The target is UDP-N-acetyl-D-mannosamine dehydrogenase from Methanosarcinales, and the sequence used may represent one domain of the enzyme.

Target sequence: MILESTVYPGVTEEIVKPILEESGLRCGKDFKVAYSPERINPGDYVHALQSITKIVSGMDEETTDIVSKLYERITTVYTAKDIRTAEAAKVIENIQRDLNIALMNELSIIFEKMGLNTGDVLDAASTKWNFHRYSPGLVGDGCAVSNE

Starting minibinder, 70 residues: GSARWALRIKARLFKFGDNYIVDVYIAMVRGRDGRYEDPEYSPRIVFIFKDKEKAERLLAYVEEYARRLQ

This is the structural model for those sequences.
Amino acid sequence: MILESTVYPGVTEEIVKPILEESGLRCGKDFKVAYSPERINPGDYVHALQSITKIVSGMDEETTDIVSKLYERITTVYTAKDIRTAEAAKVIENIQRDLNIALMNELSIIFEKMGLNTGDVLDAASTKWNFHRYSPGLVGDGCAVSNE
Amino acid sequence: GSARWALRIKARLFKFGDNYIVDVYIAMVRGRDGRYEDPEYSPRIVFIFKDKEKAERLLAYVEEYARRLQ
Repeated sequence: MILESTVYPGVTEEIVKPILEESGLRCGKDFKVAYSPERINPGDYVHALQSITKIVSGMDEETTDIVSKLYERITTVYTAKDIRTAEAAKVIENIQRDLNIALMNELSIIFEKMGLNTGDVLDAASTKWNFHRYSPGLVGDGCAVSNE
Repeated sequence: GSARWALRIKARLFKFGDNYIVDVYIAMVRGRDGRYEDPEYSPRIVFIFKDKEKAERLLAYVEEYARRLQ
């Protein structure tokens, strides 16, 4: 089956920018570029969008400032160091979700062989305040987590 | 069931302060009953122009590119 197109470090600058420069317009001369991952399509998940920090990054400081002011009108904005960093942040979010799903899938198979209900186990585990959530700050602040 | 993926590109042009913004939405969408739904994460690439006519050229180029994908 056709592999889905995903954002990865360099997509904006190495794929999109060259394609659009074939129009005859030059990045840095005729336009500036910025990247911001969209987490939810507006109109479908308006409530969740209003509660989500939006990551933005431009090709330079002026561009980042303009885009930050644009999105600050609708939500909290975090400015990433550069476009590649913002792209990598989205990759990390997807990887973390995929790894956690894969872990749960493996554990469900093990629990079934042990005669355990995976849902009951997860309900019990979910009573811990930090279950199923990670952030760079929390990981960086918790030395015990980093030794795991 | 089988999953189908489609690439969606949407763009719009608007003014913000002294800048003309071409906002490009790029998504892979998946239909559940043969229909396509937007994914939870969709990148936006923002092009910032001082010149309105150049912004309109980029918009037209992106819209033609998106049309050819269908």

The site centers on an exposed target strand, Lys32 to Pro37, which pairs with the binder's third strand through backbone hydrogen bonds. Target helices flank it, presenting Val16, Ile19 and Leu20 on one side and Ile66 and Leu70 on the other. All structures and effects on binding described here are computed, not measured. Each mutant is built on and compared with the working design, the best found up to that point.

## Mutant 1: Trp5→Glu

Trp5, in the binder's first strand, only grazes target Glu4. Its replacement is predicted to be neutral, and the starting sequence remains the working design. Glu5 finds no lasting partner, suggesting that this position is peripheral.

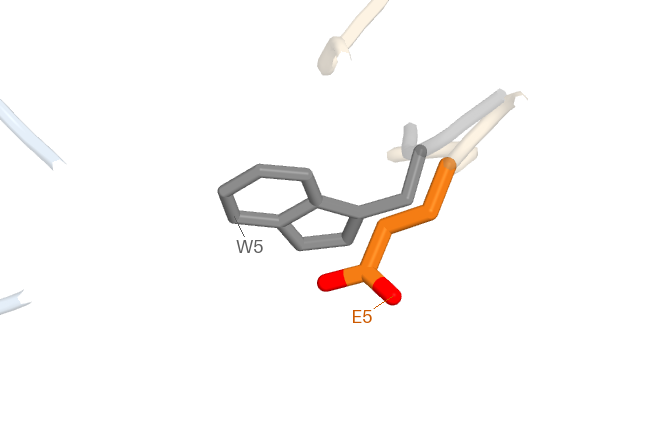
Trp5→Glu, with the old binder overlaid on the new pose and no target residue near enough to draw; close-ups show old side chains in gray, new ones in orange and target residues in blue. Here and below, any dashes link polar atoms that lie close in one sampled model; the text follows the consensus of the predictions, so the two can differ.

## Mutant 2: Phe14→Gln + Arg44→Val

Phe14, in the first strand, rests on target Leu70. Arg44, in the third, bonds to the backbone of target Ser36 and forms a salt bridge with Glu38, close to the like charge of Lys54. The mutant ranks about level and is set aside. The binder repositions, Gln14 brushes target Leu70 and Arg73, and Val44 keeps only the backbone bond. Extra packing by binder Ile48 may offset the losses.

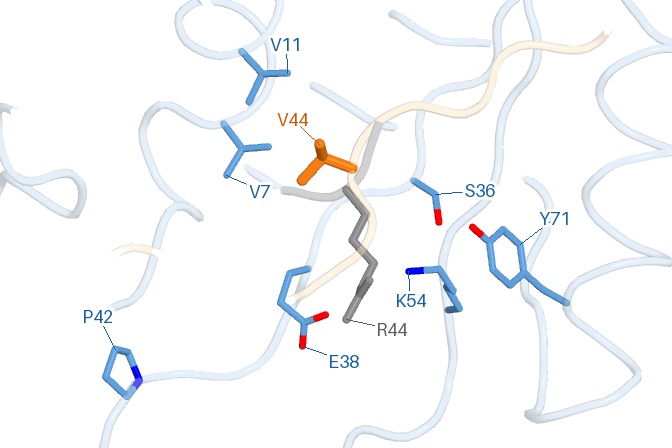
Arg44→Val, with target Ser36, Glu38 and Lys54 among the surrounding residues.

## Mutant 3: Ile48→Val

Ile48, in the third strand, bonds to the backbone of target Lys32 and leans on Ile66. Shortening it is predicted to be neutral, and the change is not kept. Valine preserves both interactions, as expected of another β-branched residue suited to a strand.

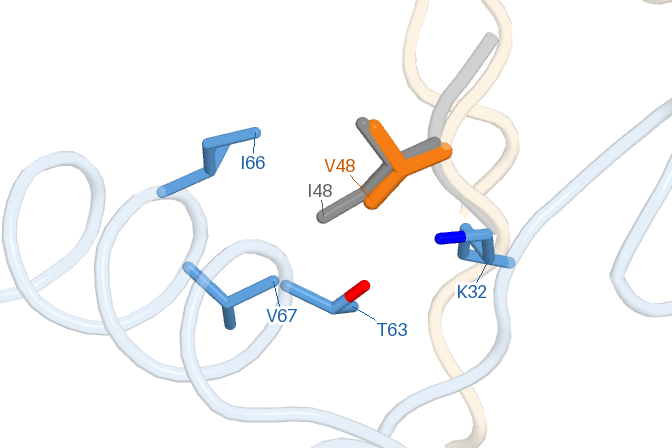
Ile48→Val beside target Lys32, Thr63, Ile66 and Val67.

## Mutant 4: Phe47→Ala

Phe47 projects from the third strand against target Leu20, Phe31 and Val33. The change is predicted to be beneficial, and this mutant becomes the working design. Ala47 reaches only Phe31, but binder Ile26 now meets target Val16 and binder Ile48 meets Val67. Binder Arg44 and Tyr61 lose some packing. The ring may have been too bulky for the surrounding surfaces to seat well, despite its hydrophobic partners.

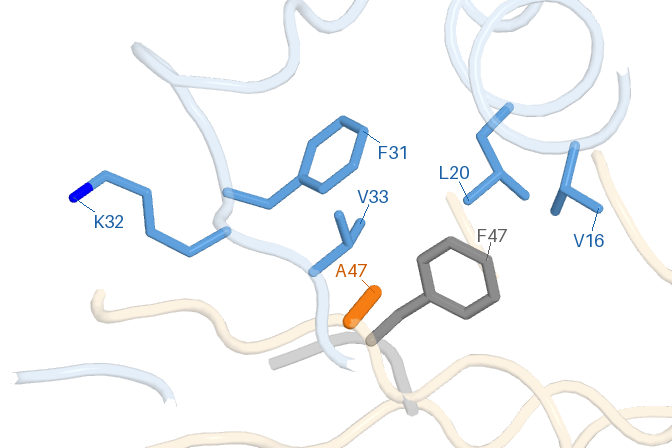
Phe47→Ala among target Val16, Leu20, Phe31 and Val33.

## Mutant 5: Arg30→Met

Arg30, in the second strand, lies against target Asp141. With methionine the ranking is essentially unchanged, so arginine stays. The binder moves, Met30 makes no stable contact, and binder Val46 leaves target Val67. The contact with the acidic loop residue appears to contribute little.

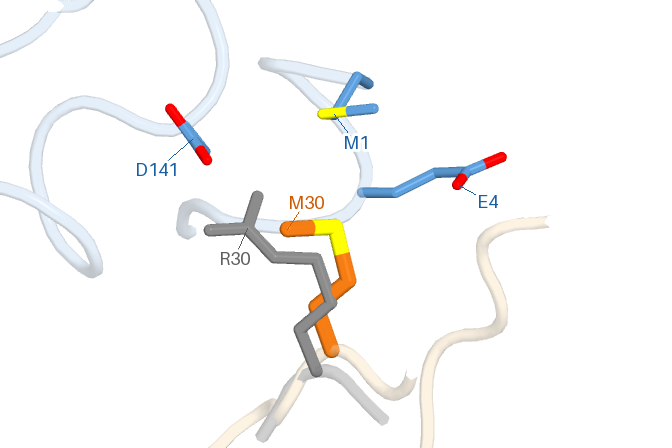
Arg30→Met near target Met1, Glu4 and Asp141.

## Mutant 6: Phe16→Tyr + Arg30→Leu

Phe16, in the first strand, covers target Lys69, Leu70 and Arg73, while Arg30 touches Asp141. The pair is predicted to be neutral and is not adopted. Tyr16 retains the ring's contacts and adds a hydrogen bond to the backbone of target Lys69, whereas Leu30 disengages. An exposed hydrogen bond may gain little because it replaces bonds to water.

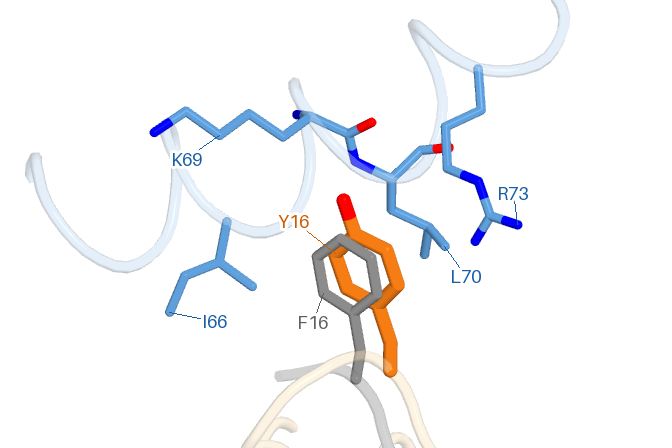
Phe16→Tyr against target Ile66, Lys69, Leu70 and Arg73.

## Mutant 7: Phe16→Met + Pro43→Ser + Arg57→Lys

Phe16 again starts on target Lys69, Leu70 and Arg73. Pro43, in the third strand, now has no consistent partner, and Arg57, in the helix, touches target Leu25. This mutant ranks neither higher nor lower and is dropped. In an altered pose, Met16 contacts target Ile66 and Leu70, Ser43 hydrogen-bonds to Tyr35, and Lys57 stays on Leu25. Methionine and lysine plausibly supply enough nonpolar surface to stand in for the originals.

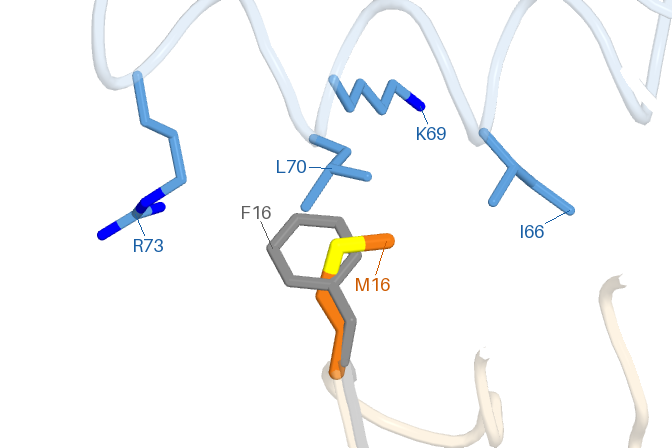
Phe16→Met with target Ile66, Lys69, Leu70 and Arg73.

## Mutant 8: Ile26→Phe + Ser42→Ala + Ile48→Val

Ile26, in the second strand, contacts target Val16. In the third strand, Ser42 skims target Glu38, and Ile48 engages Lys32, Ile66 and Val67. The combination ranks higher, and all three changes enter the working design.

Phe26 stays on target Val16, Ala42 lightly touches Val7, and Val48 gives up only Val67. As the binder resettles, its Glu40 forms a salt bridge with target Lys90 and its Tyr41 a hydrogen bond with Arg97. Ile48→Val alone was neutral on an earlier background, which hints that the other changes matter more, but neither is isolated.

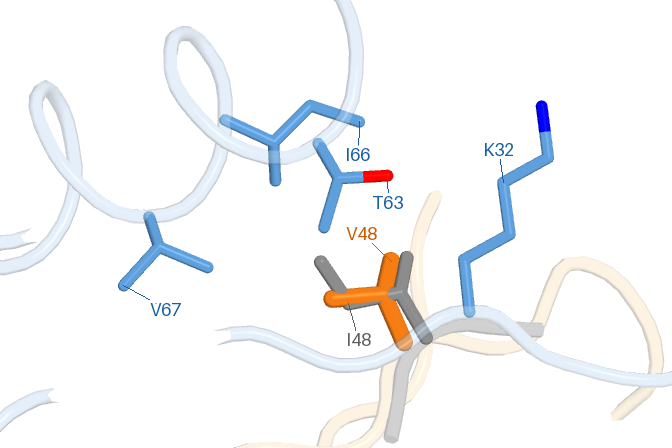
Ile48→Val next to target Lys32, Thr63, Ile66 and Val67.

## Mutant 9: Phe26→Leu + Tyr61→Leu

Phe26 sits against target Val16. Tyr61, in the helix, lies along target Glu22 and Ser23 and hydrogen-bonds to Glu22. The double change is predicted to be deleterious and is rejected.

Leu26 loses steady contact, while Leu61 touches target Leu20, Glu22 and Ser23 without the hydrogen bond, which binder Tyr65 takes over. The binder also shifts, losing the Glu40 salt bridge and some packing by Ile45 and Phe49. Removing both rings may unsettle the fit, although the cost cannot be assigned to either change.

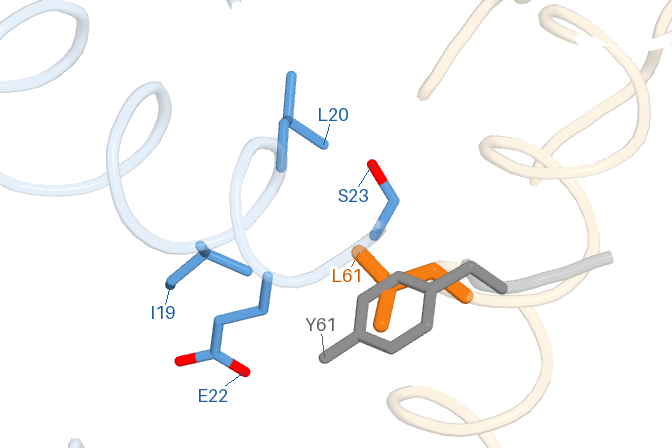
Tyr61→Leu beside target Ile19, Leu20, Glu22 and Ser23.

## Mutant 10: Phe14→Trp + Arg44→Tyr + Tyr61→His

Phe14 contacts target Leu70, Arg44 binds Ser36 and Glu38, and Tyr61 engages Glu22 and Ser23. The predicted effect is neutral, leaving the working design in place. Trp14 keeps target Leu70, Tyr44 holds the Ser36 backbone bond while reaching Val11, Val16 and Tyr35, and His61 bonds to the backbone of Ile19. The new packing may be balanced by the loss of polar links to target Glu38, Lys90 and Arg97 in the rearranged complex.

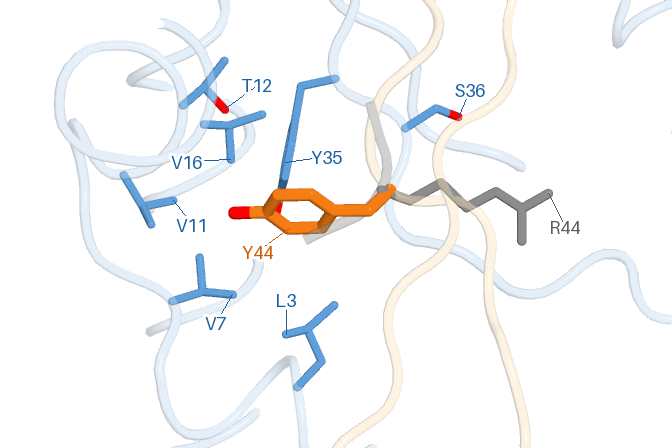
Arg44→Tyr with target Val11, Val16, Tyr35 and Ser36 among its neighbors.

## Mutant 11: Pro43→Ala + Arg44→His

Pro43 now rests on target Val7, and Arg44 has its backbone bond to Ser36 and salt bridge to Glu38. Together the changes are predicted to be beneficial, and both are carried forward.

Ala43 meets target Tyr35, and His44 keeps the Ser36 bond while hydrogen-bonding to Glu38. The binder adjusts so that its Ala42 forms a backbone hydrogen bond with target Glu38 and its Tyr41 reaches Val7, although the links to Lys90 and Arg97 disappear. Extended strand pairing is a plausible source of the gain. Replacing proline frees the backbone and histidine offers a compact polar partner, but their contributions are not separated.

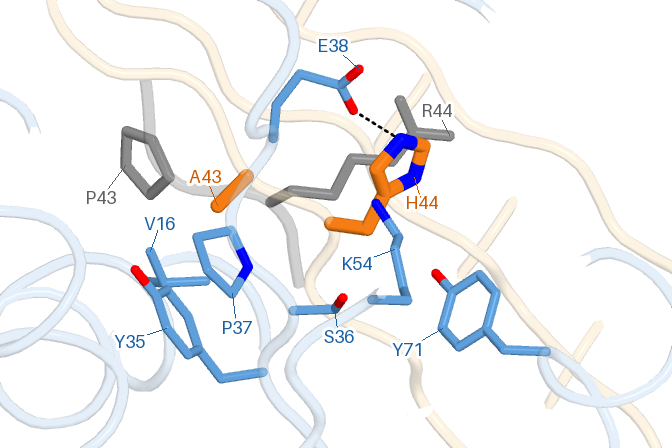
Pro43→Ala + Arg44→His along target Tyr35, Ser36, Pro37 and Glu38.

## Mutant 12: Ile9→Trp

Ile9, in the first strand, has no regular target contact. Tryptophan leaves the ranking about the same and is not retained. It reaches target Val16, Ile19 and Leu20, and binder Pro39 also gains contacts, while binder Tyr41 leaves target Val7. The added hydrophobic contact brings no evident advantage, and the contacts do not reveal why.

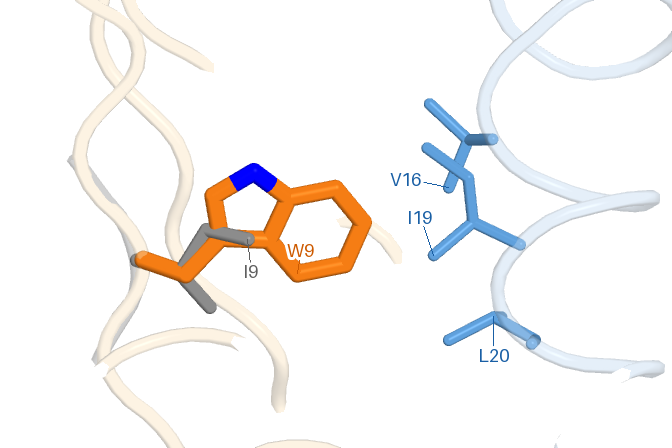
Ile9→Trp facing target Val16, Ile19 and Leu20.

## Mutant 13: Trp5→Glu

In the current working design, Trp5 lies against target Ser5. The change is again predicted to be neutral, so tryptophan remains. Glu5 makes only glancing contact with target Ser5 and Thr6, and binder Asn19 leaves target Ile66. A large ring probably gains little from this small polar partner.

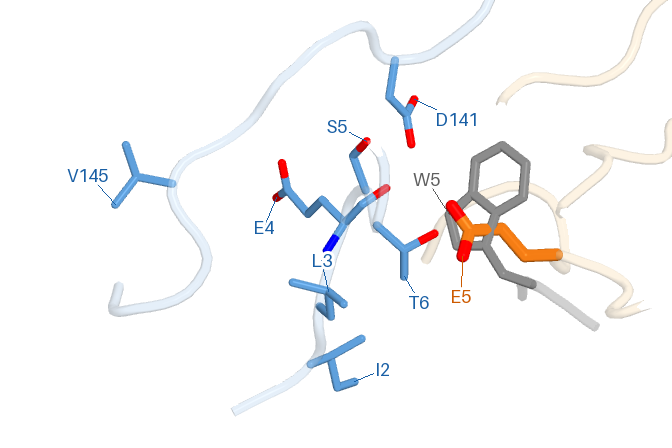
Trp5→Glu near target Glu4, Ser5, Thr6 and Asp141.

## Mutant 14: Tyr41→Asp + Tyr61→Ala + Ala66→Arg

Tyr41, in the third strand, contacts target Val7 and Val11. In the helix, Tyr61 engages target Glu22 and Ser23, and Ala66 has no stable partner. The mutant ranks alongside the working design without replacing it. Asp41 is only loosely engaged, Ala61 keeps target Ser23, and Arg66 remains free. New contacts from binder Glu40 to target Asn41, Lys90 and Arg97 may compensate. The tolerance of Ala61 argues against loss of that ring alone explaining mutant 9.

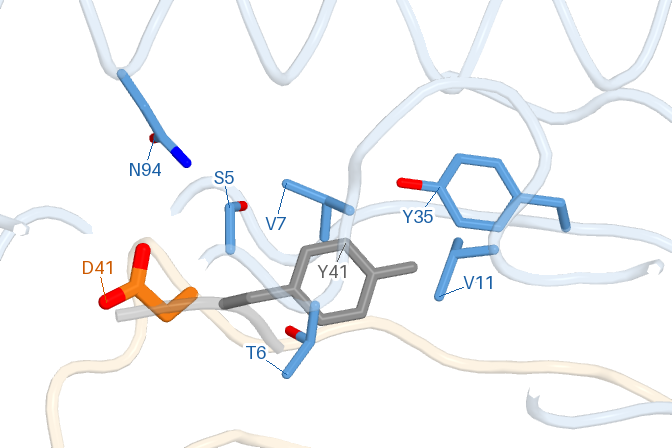
Tyr41→Asp with target Ser5, Thr6, Val7, Val11, Tyr35 and Asn94.

## Mutant 15: Phe26→Tyr + Arg30→Gln + Phe49→Leu

Phe26 touches target Val16, and Arg30 now forms a salt bridge with Asp141. Phe49, in the third strand, spans target Leu25, Asp30 and Phe31. No net effect is predicted, and the changes are discarded. Tyr26 trades Val16 for faint contacts with target Val11 and Tyr35, Gln30 detaches, and Leu49 retains only Phe31. Gains by binder Tyr25 at target Glu38 and binder Glu40 at Asn94 may make up the difference. The Val16 contact of position 26 thus seems dispensable here.

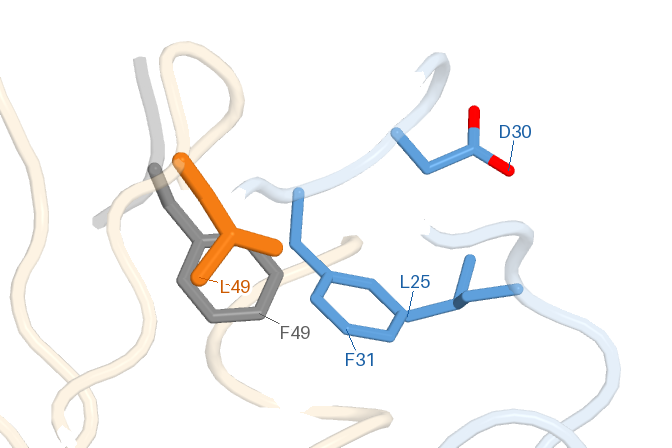
Phe49→Leu against target Leu25, Asp30 and Phe31.

## Mutant 16: Leu7→Val + Arg30→His

Leu7, in the first strand, meets target Leu3, and Arg30 pairs with Asp141. The two changes are predicted to be neutral, and the working design stands. Neither new side chain maintains a contact. As with the other replacements of Arg30, losing target Asp141 carries no apparent cost, perhaps because the pair is exposed to solvent.

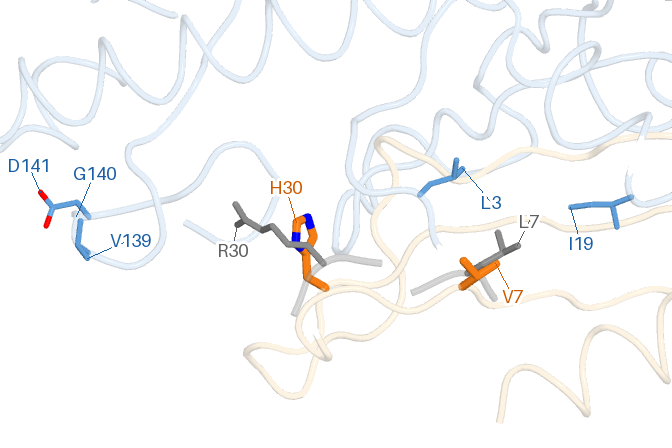
Leu7→Val + Arg30→His, with target Leu3 and Asp141 among the nearby residues.

## Mutant 17: Arg35→Glu

Arg35 occupies a binder loop without a persistent target contact. Reversing its charge makes little difference to the ranking, and the change is not taken up. Glu35 is equally unengaged, consistent with a position outside the interface.

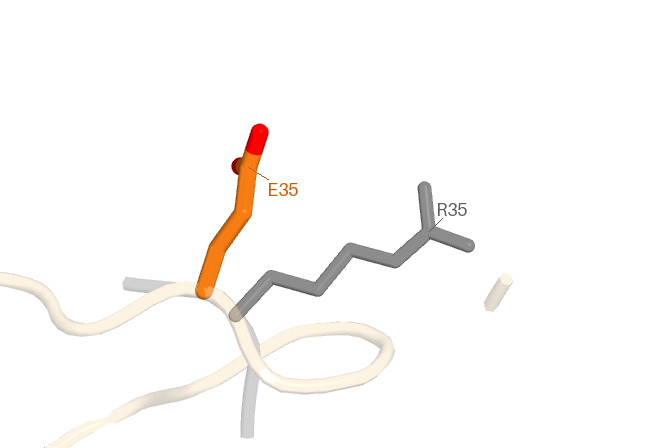
Arg35→Glu, with no target residue close enough to appear.

## The final design

Mutant 11 is the best design overall. It ranks far higher than the start, has a confidently predicted interface, and carries Ile26→Phe + Ser42→Ala + Pro43→Ala + Arg44→His + Phe47→Ala + Ile48→Val.

Final sequence: GSARWALRIKARLFKFGDNYIVDVYFAMVRGRDGRYEDPEYAAHIVAVFKDKEKAERLLAYVEEYARRLQ

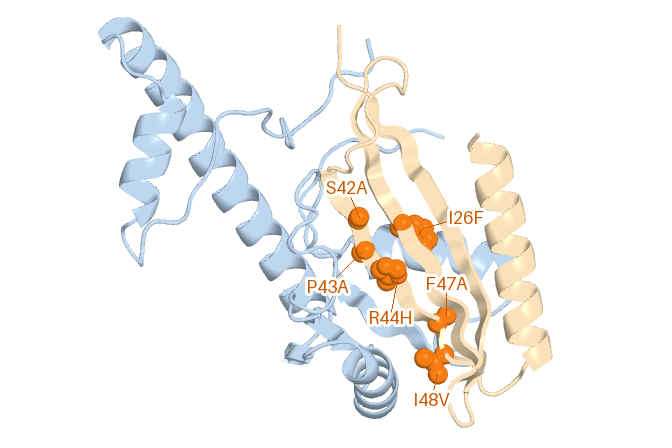
The final complex, with the target in pale blue, the binder in pale orange and side chains that differ from the start as orange spheres.

The predictions favor a binder that pairs closely with the target's exposed strand. Binder positions 42, 44, 46 and 48 form backbone hydrogen bonds with target Glu38, Ser36, Ala34 and Lys32, respectively. Along this strand, the preferred combination has alanines at 42, 43 and 47, a histidine at 44 that can bond to target Glu38, and β-branched hydrophobic residues at 45, 46 and 48. Only the benefit of Ala47 is isolated.

On the flanks, the modelled interface uses nonpolar side chains at binder 14 and 16 against target Leu70, an aromatic ring at 26 near Val16, and Phe49 and Leu58 around Leu25. Binder Lys54 pairs with target Asp30, and binder Tyr61 and Tyr65 cover the helix bearing Ile19 and Glu22. Several of these positions tolerate substitution, while binder 5, 30 and 35 show no preference among the residues tried.

The predictions argue against a bulky ring at 47, against leucines at both 26 and 61 and, less directly, against keeping Pro43 together with Arg44. They favor a well-seated central strand over additional bulk or peripheral salt bridges.